Substitutions in a minibinder against Ruminococcus Prp

The binder covers a mostly helical surface of the ribosomal processing cysteine protease Prp from Ruminococcus. One target helix runs through this surface, presenting methionines and other nonpolar side chains among serines, an asparagine and a glutamate. A strand and a second helix flank it. The binder is a helical protein of 67 residues. All structures and outcomes described here are computed, and none is an experimental measurement.

Target sequence: MIVAEFFRKNGEITGFKVSGHAGYDESGRDIVCAGVSSAVMMTANLITEIFRFEAEVSAVDDTVTLKTDIPCNDVLQGIYKGLALQIEQILLEFNGTIKMKYSEV

Starting binder sequence: MKSEKKEEIIEILKATAKFTSNPILKKNLEAEIQAFENMPDDDSDDSVLAGVLKNWKKFLKYIRESQ

Structure prediction before any mutation:
Amino acid sequence: MIVAEFFRKNGEITGFKVSGHAGYDESGRDIVCAGVSSAVMMTANLITEIFRFEAEVSAVDDTVTLKTDIPCNDVLQGIYKGLALQIEQILLEFNGTIKMKYSEV
Amino acid sequence: MKSEKKEEIIEILKATAKFTSNPILKKNLEAEIQAFENMPDDDSDDSVLAGVLKNWKKFLKYIRESQ
Repeated sequence: MIVAEFFRKNGEITGFKVSGHAGYDESGRDIVCAGVSSAVMMTANLITEIFRFEAEVSAVDDTVTLKTDIPCNDVLQGIYKGLALQIEQILLEFNGTIKMKYSEV
Repeated sequence: MKSEKKEEIIEILKATAKFTSNPILKKNLEAEIQAFENMPDDDSDDSVLAGVLKNWKKFLKYIRESQ
């Protein structure tokens, strides 16, 4: 199961943590994992390479974490919301493979 | 039937990895490329591949416009 966690503070997304494997196919050829990983990597590149927002990125085991420490920014919020939308689309098609949650920090 | 979408995704990921300077992100992009290359062709996967490709095409369009 993939767990996609978005961190919020005062109604704004400040980061995300995406971990796990979908369990759709235990052979490691899981299309859900590939789709989610692709969305995460695209989002991380938008944040860190294209817009060059200051962010902390880590990868430990099967978990990618990205956190930004910058003030309110509509572009960054759009980027984060775009990731959440993409993961939600995959979740709706492949029920039981992804758990989405929001956590206040 | 081989998926054109999968091949196009792989090429985009390779190009993205080339300009990615963060070593953590680059390593993860390389692993993602490997995962797509190792994925068996399966018609039931087409909707996920179409979604992934659509999002990467938007990303490329954004990069092109920012040049």

Each design is built on, and compared with, the best one so far, called the reference. The starting binder is the first reference, and all substitutions are in the binder.

Design 1. With p.Phe59Tyr, the binder is predicted to grip the target far better. Phe59, in the binder's third helix, lies against target Met42, Leu46 and Ile50. Tyrosine keeps these contacts and reaches target Asn45, while binder Trp56 gains contact with target Met41. The added hydroxyl plausibly suits the polar edge of this greasy patch, and later models show Tyr59 hydrogen-bonded to Asn45. This design becomes the reference.

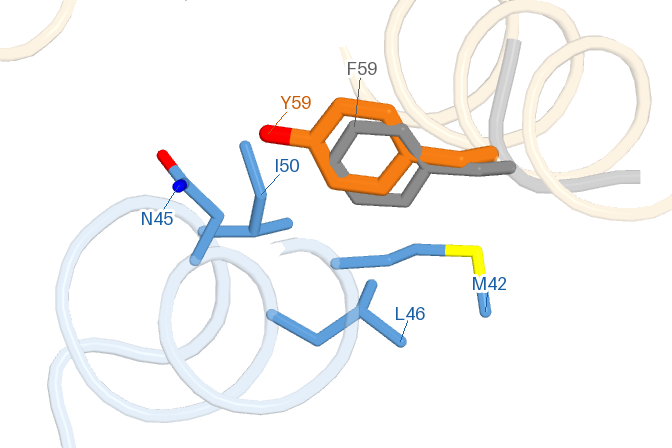
Close-up of p.Phe59Tyr with target Met42, Asn45, Leu46 and Ile50, showing the old side chain in gray, the new one in orange and target residues in blue. Here and below, any dashes link polar atoms that lie close in one sampled model; the text counts only contacts that most of the models share.

Design 2. For p.Asn28His, the predicted consequence is much poorer binding. Asn28, in the second helix, rests on target Met41. With histidine, the model finds no reliable placement for the binder, so new contacts cannot be assessed. The rigid ring may fit poorly beside the methionine. The reference stands.

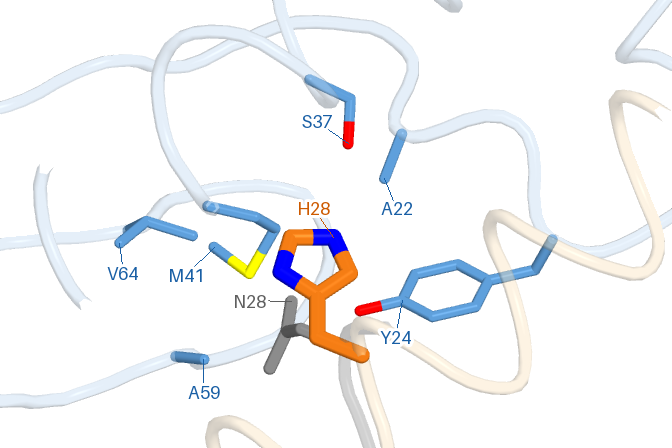
Close-up of p.Asn28His with target Tyr24, Ser37, Met41, Ala59 and Val64.

Design 3. Here p.Gln34Glu, p.Lys54Arg, p.Tyr62Leu and p.Ile63Val are examined together. Predicted binding is enhanced. Binder positions 34 and 54 make no lasting target contact before or after. In the third helix, Tyr62 lies on target Ile50 and Phe51, whereas leucine only grazes target Leu46; Val63 keeps the isoleucine's contact with Ile50. Binder Trp56 leaves target Met41. These contacts do not explain the gain, and all four substitutions are carried forward.

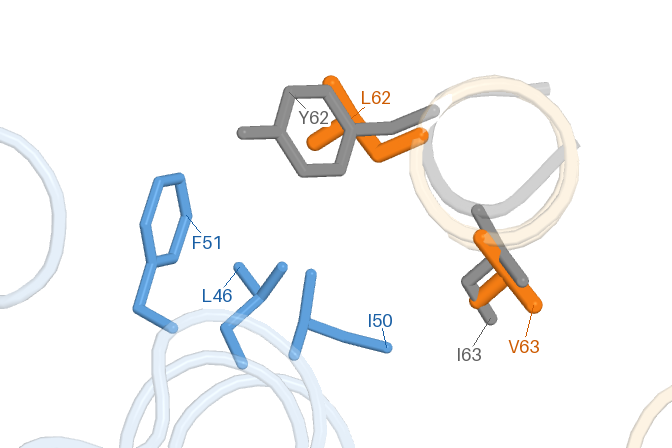
Close-up of p.Tyr62Leu and p.Ile63Val with target Leu46, Ile50 and Phe51.

Design 4. Binding after p.Leu25Ile, p.Asn28Lys, p.Asp45Ser and p.Trp56Met is predicted to be weaker. In the second helix, Ile25 keeps target Ala44 and trades Val57 for Met41, Asn45 and Thr48, while Lys28 adds target Ala59. Binder Ser45 still touches target Ile31. Met56 stays on target Met42 but lacks the tryptophan's hydrogen bond to target Ser38, and binder Glu32 also loses its bonds to that serine. The polar losses may outweigh the added packing. None of the four is retained.

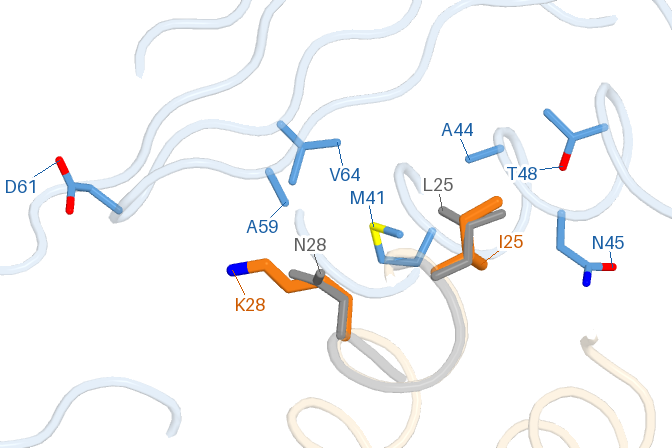
Close-up of p.Leu25Ile and p.Asn28Lys with target Met41, Ala44, Asn45, Thr48 and Ala59.

Design 5. The affinity prediction for p.Thr16Leu is a large decline from the reference. Thr16, in the first helix, only brushes target Asn45, and leucine finds no stable contact. Binder Trp56 packs more extensively, but binder Thr20 and Tyr59 lose their hydrogen bonds to Asn45, and binder Ser21 its backbone bond to target Glu49. A nonpolar side chain here may disturb the neighbouring polar network. Threonine is kept.

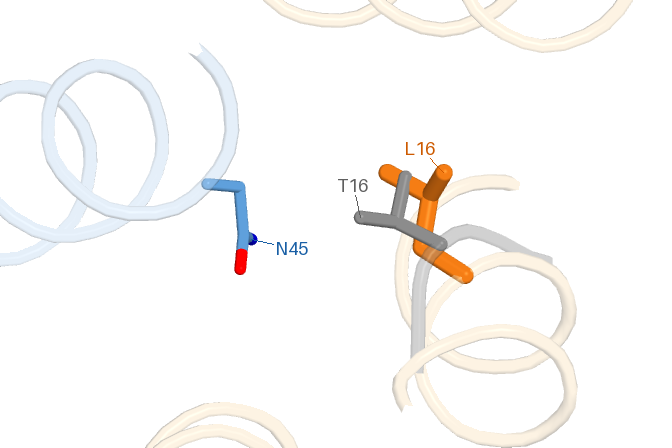
Close-up of p.Thr16Leu with target Asn45.

Design 6. The variant carrying p.Met39Leu, p.Asp45Trp and p.Trp56Gln shows greatly reduced predicted binding. In the reference, Met39, in a loop, and Asp45, in the third helix, both touch target Ile31, while Trp56 covers target Met42 and bonds to target Ser38. The variant yields no dependable complex. Crowding at Ile31 and loss of the large indole ring are both possible causes. It is set aside.

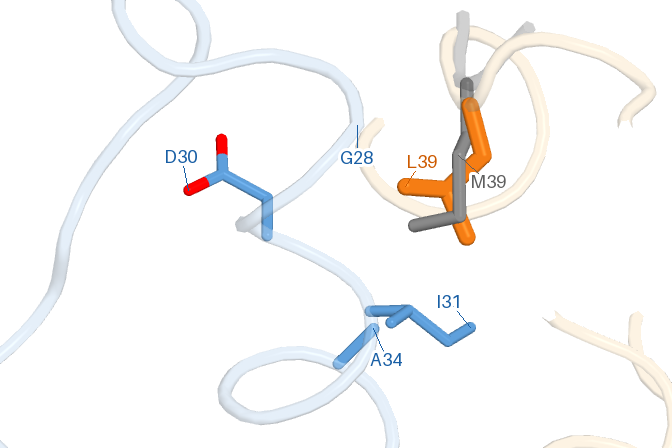
Close-up of p.Met39Leu with target Gly28, Asp30, Ile31 and Ala34.

Design 7. With p.Leu29Val, p.Glu32Thr, p.Ser44Glu and p.Asn55Ile, the binder is expected to hold the target far less well. Beforehand, Leu29 rests on target Met41, Glu32 bonds to target Ser38, Ser44 skims target Phe94, and Asn55 bonds to target Gln86. The new binding arrangement is too uncertain to interpret. Valine and threonine have less reach, and isoleucine has no polar side-chain group, but no single cause is isolated. The reference is unchanged.

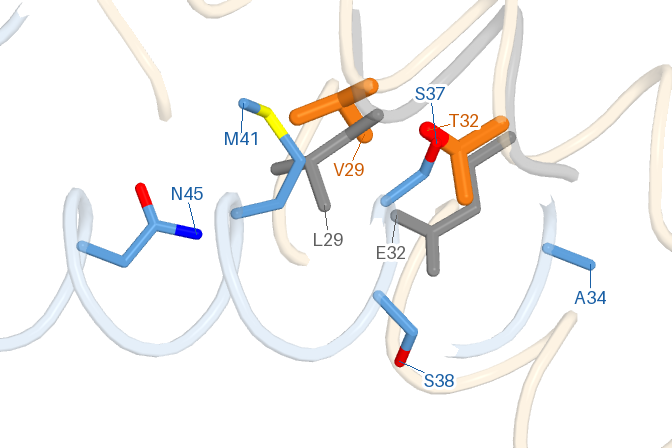
Close-up of p.Glu32Thr and p.Leu29Val with target Ser37, Ser38, Met41 and Asn45.

Design 8. For p.Thr20Asn, modelled binding worsens sharply. Thr20, in the loop after the first helix, hydrogen-bonds to target Asn45. Asparagine preserves that bond and adds contact with target Glu49, but binder Tyr59 loses its own bond to Asn45. The longer amide may interfere with the tyrosine's access to their shared partner. The substitution is dropped.

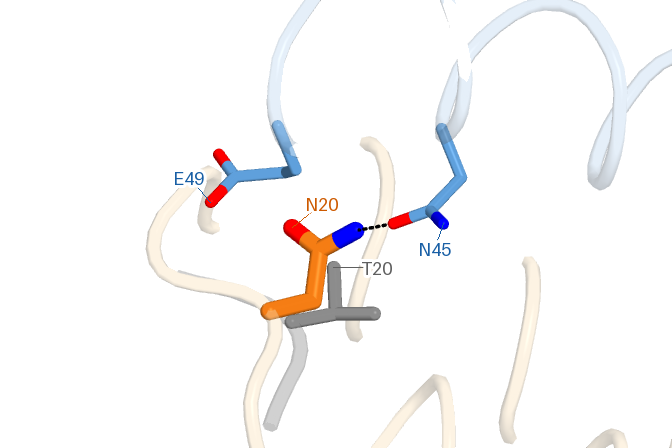
Close-up of p.Thr20Asn with target Asn45 and Glu49.

Design 9. Here p.Thr20Tyr, p.Phe36Tyr, p.Pro40Ala and p.Tyr59Met are combined. Predicted binding is greatly diminished. In the reference, Thr20 and Tyr59 bond to target Asn45, Phe36 covers target Ala34, and Pro40 has no persistent target contact. The variant cannot be positioned with confidence. Replacing these partners of Asn45 together is a plausible cause, although the other substitutions may contribute. None is adopted.

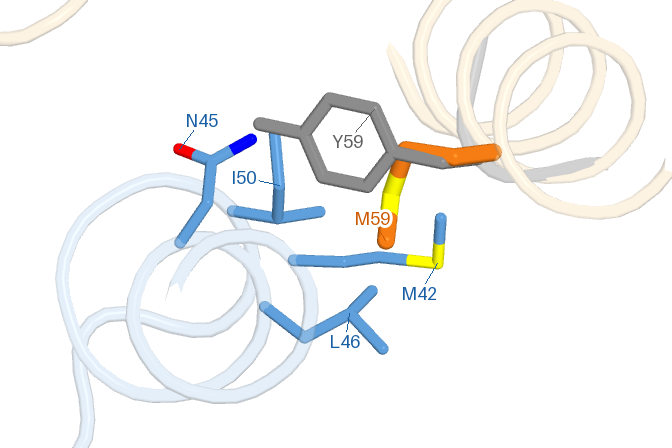
Close-up of p.Tyr59Met with target Met42, Asn45, Leu46 and Ile50.

Design 10. Binding after p.Met39Leu, p.Asp45Asn and p.Trp56Gln is computed to be much weaker. The contacts at stake, with target Ile31, Ser38 and Met42, are those of design 6, and again no trustworthy complex emerges. Since asparagine is about the size of aspartate, bulk at binder position 45 cannot explain both results. Suspicion falls on the shared substitutions or the lost negative charge. The reference stands.

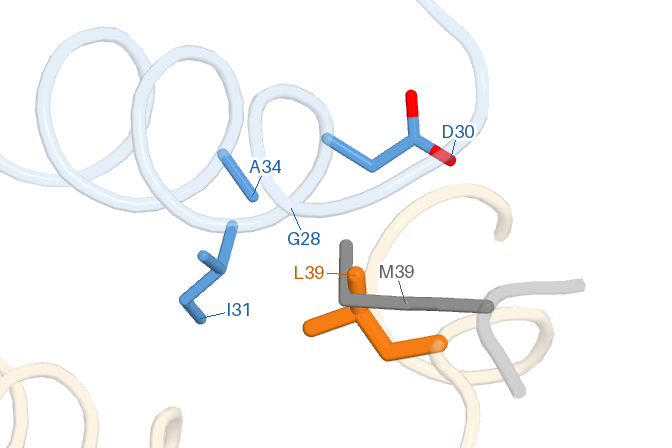
Close-up of p.Met39Leu with target Gly28, Asp30, Ile31 and Ala34.

Design 11. The affinity prediction for p.Leu29Trp falls far below the reference. Leu29, in the second helix, touches target Met41; tryptophan extends to target Met42 and hydrogen-bonds to target Asn45. Binder Phe19 also gains target Glu49 and Ile50. However, binder Glu32 and Val52 stop packing against target Ser38, and binder Met39 leaves target Ile31. The large ring may shift the binder at the expense of its fit elsewhere. Leucine is kept.

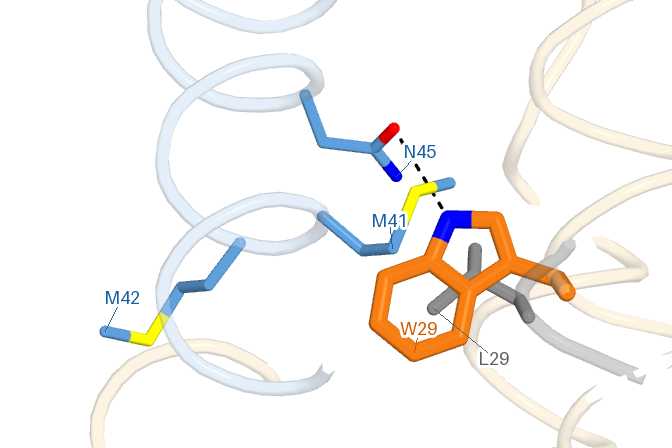
Close-up of p.Leu29Trp with target Met41, Met42 and Asn45.

Design 12. The variant carrying p.Thr20Ser, p.Leu25Ile and p.Glu32Asp shows improved predicted binding. Ser20 only lightly touches target Asn45 and Glu49, and Ile25 keeps target Ala44 while exchanging Val57 for Asn45. Asp32 retains the bond to the target Ser38 backbone and trades the one to its side chain for bonds to target Tyr24 and Ser37. Binder Leu13 and Thr16 reach target Met42, although binder Trp56 loses its Ser38 bond. The shorter acid may let the helices settle closer, but its contribution is not isolated. This design becomes the reference.

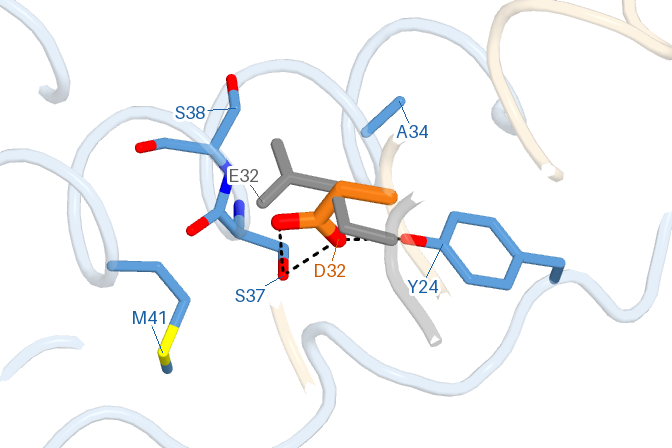
Close-up of p.Glu32Asp with target Tyr24, Ser37, Ser38 and Met41.

Design 13. With p.Leu13Arg, p.Thr16Ile and p.Leu49Glu, the predicted grip on the target is far worse. In the reference, Leu13 lies on target Ser38 and Met42, Thr16 on target Met42 and Asn45, and Leu49 on target Ile31. No credible bound arrangement is obtained for the variant. Burying new charges against uncharged surface is probably costly, and position 16 again loses its hydroxyl. The set is discarded.

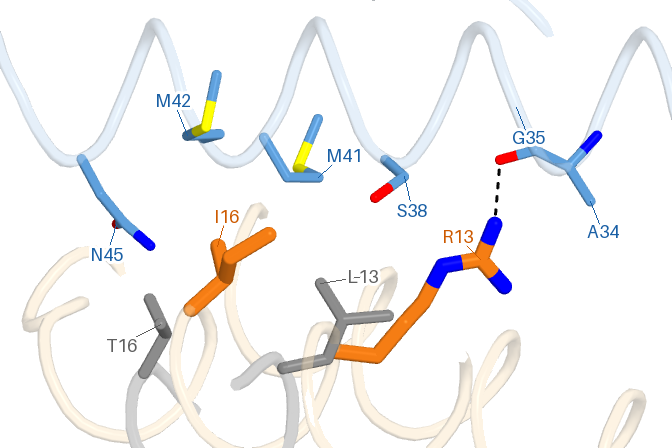
Close-up of p.Thr16Ile and p.Leu13Arg with target Ser38, Met41, Met42 and Asn45.

Design 14. For p.Ile12Gly, p.Asn28Tyr, p.Ala35Ser and p.Val52Gln, modelled binding worsens greatly. Gly12 gives up a faint contact with target Met42, and Ser35 loses the alanine's packing on target Tyr24. Tyr28 extends from target Met41 to Ala59 and Val64, and Gln52 forms hydrogen bonds to target Gly35 and Ser38. Meanwhile, binder Asp32 loses its bond to Tyr24, and binder Asn22 its bond to target Glu49. These losses, or a helix-weakening glycine, may outweigh the additions. The reference is retained.

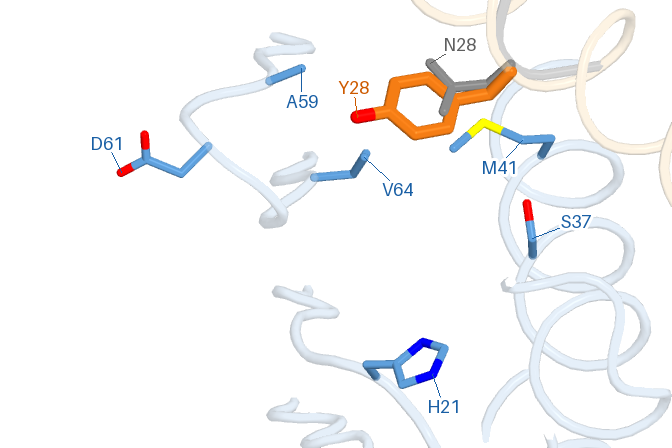
Close-up of p.Asn28Tyr with target Ser37, Met41, Ala59 and Val64.

Design 15. Here p.Leu13Gln is examined. Predicted binding is enhanced. Leu13, in the first helix, lies against target Ser38 and Met42, whereas glutamine hydrogen-bonds to Ser38. Binder Ser20 gains a bond to target Asn45, although binder Thr16 loses packing and binder Asn22 loses its bond to target Glu49. A neutral amide probably suits the serine hydroxyl better than a hydrocarbon does. The substitution is carried forward.

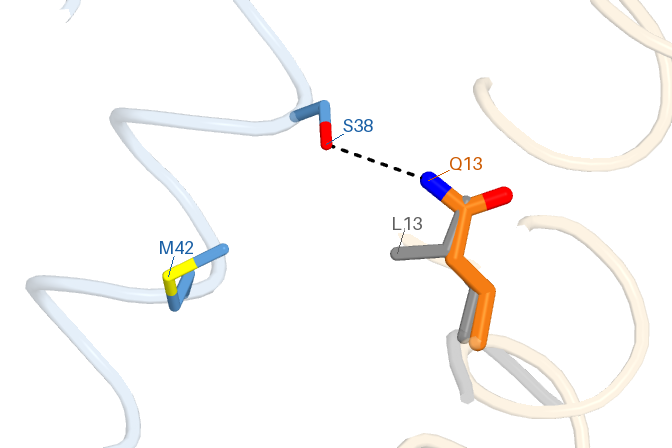
Close-up of p.Leu13Gln with target Ser38 and Met42.

Design 16. Binding after p.Ile24Tyr is predicted to be weaker. Binder Ile24, early in the second helix, sits on the target strand at Val57 and Ser58; tyrosine touches target Ala59 instead. Binder Asn22 regains its bond to target Glu49, but binder Tyr59 leaves target Ile50. The compact, branched side chain appears to fit the strand better, and it is kept.

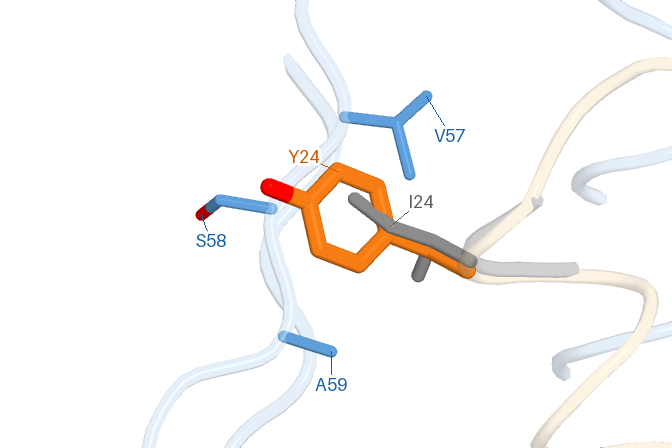
Close-up of p.Ile24Tyr with target Val57, Ser58 and Ala59.

Design 17. The affinity prediction for p.Phe36Trp is a steep drop from the reference. Phe36, in the second helix, covers target Ala34 and Ser38; tryptophan shifts to target Ile31 and Ala34. Binder Asn22 and Asn55 gain hydrogen bonds, but binder Asp32 loses its bond to the Ser38 backbone. The larger ring may prevent a close approach to the target helix. Phenylalanine stays.

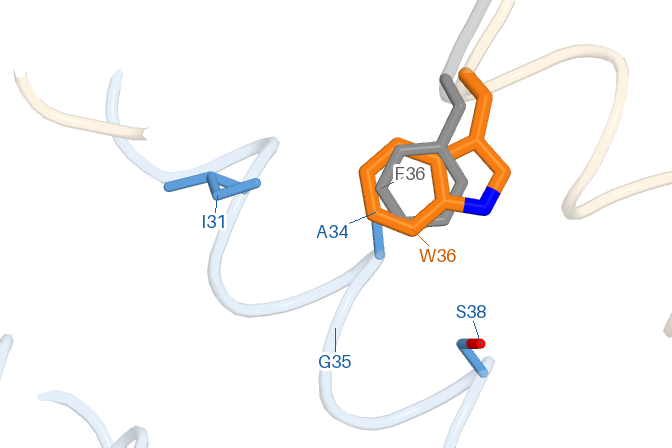
Close-up of p.Phe36Trp with target Ile31, Ala34, Gly35 and Ser38.

Design 18. The variant carrying p.Thr16Val, p.Tyr59Leu and p.Ser66Lys shows much reduced predicted binding. Val16, like threonine, just brushes target Asn45. Leu59 keeps target Met42 and Leu46 but loses target Ile50 and the bond to Asn45. Lys66 builds on serine's slight contact with Ile50 and bonds to the target Glu49 backbone, yet sits near the like charge of target Arg52. Loss of the tyrosine would fit design 1, though repulsion or the valine may also matter. None is retained.

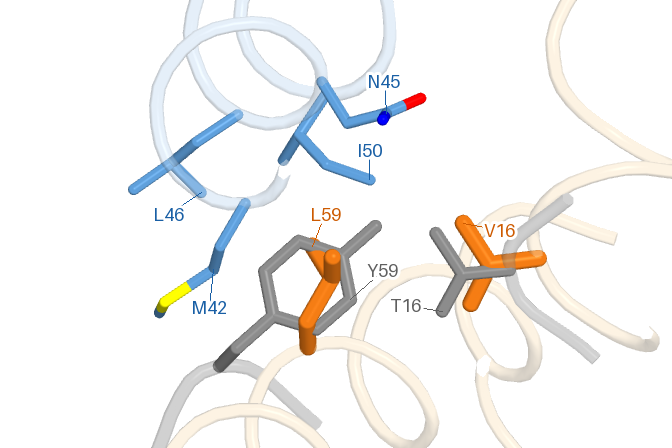
Close-up of p.Tyr59Leu and p.Thr16Val with target Met42, Asn45, Leu46 and Ile50.

Design 19. With p.Ser44Pro, the binder is predicted to grip the target less well. Ser44, at the start of the third helix, hydrogen-bonds to target Arg29; proline has no hydroxyl and makes no consistent contact. Binder Asn55 gains a bond to target Gln86, but binder Gln13 loses its bond to target Ser38, and packing on target Asp30 and Ile90 is lost. The serine may help anchor this end of the interface, and it is kept.

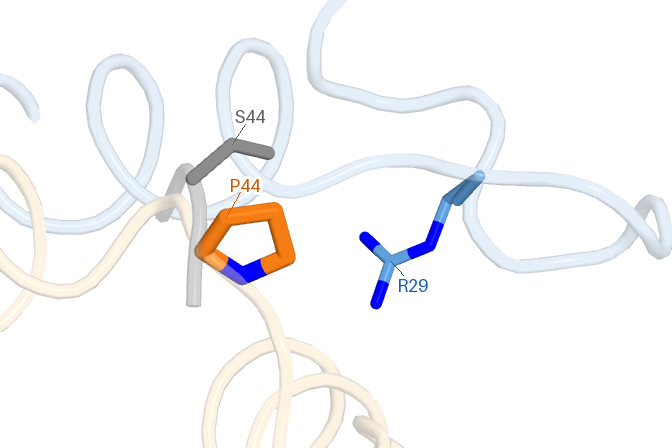
Close-up of p.Ser44Pro with target Arg29.

The best design overall is design 15, which accumulates the substitutions of designs 1, 3, 12 and 15. It is predicted to bind far better than the starting binder, and its interface is modelled with confidence.

Final binder sequence: MKSEKKEEIIEIQKATAKFSSNPIIKKNLEADIEAFENMPDDDSDDSVLAGVLRNWKKYLKLVRESQ

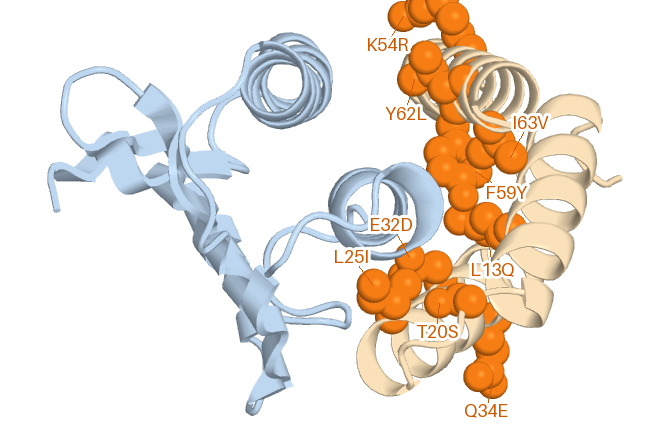
The whole final complex, with the target in pale blue, the binder in pale orange and side chains that differ from the start as orange spheres.

The predictions favor a binder that covers the target's nonpolar patches and supplies well-sized partners for the polar groups between them. Tyrosine at binder position 59 has the clearest support: it spans target Met42, Leu46 and Ile50 and bonds to target Asn45. A small hydroxyl side chain at binder position 20 shares that asparagine, and binder Ser21 engages target Glu49. Around target Ser37 and Ser38, the models favor a neutral amide at binder position 13, an acid at 32, phenylalanine at 36 and tryptophan at 56, although positions 32 and 56 are never varied alone.

Medium-sized aliphatic side chains suit binder positions 24, 25 and 29, which face the target strand, Ala44 and Met41, with asparagine beside them at 28. At the other end, binder Met39, Val48 and Leu49 cover target Ile31. Binder Asp42 and Asp45 form salt bridges with target Arg29, which also bonds to binder Ser44.

The predictions disfavor new or larger rings at binder positions 24, 28, 29 and 36, a nonpolar residue at 16, asparagine at 20 and proline at 44. Added contacts count for little in these models when they come at the cost of existing ones around target Ser38 and Asn45.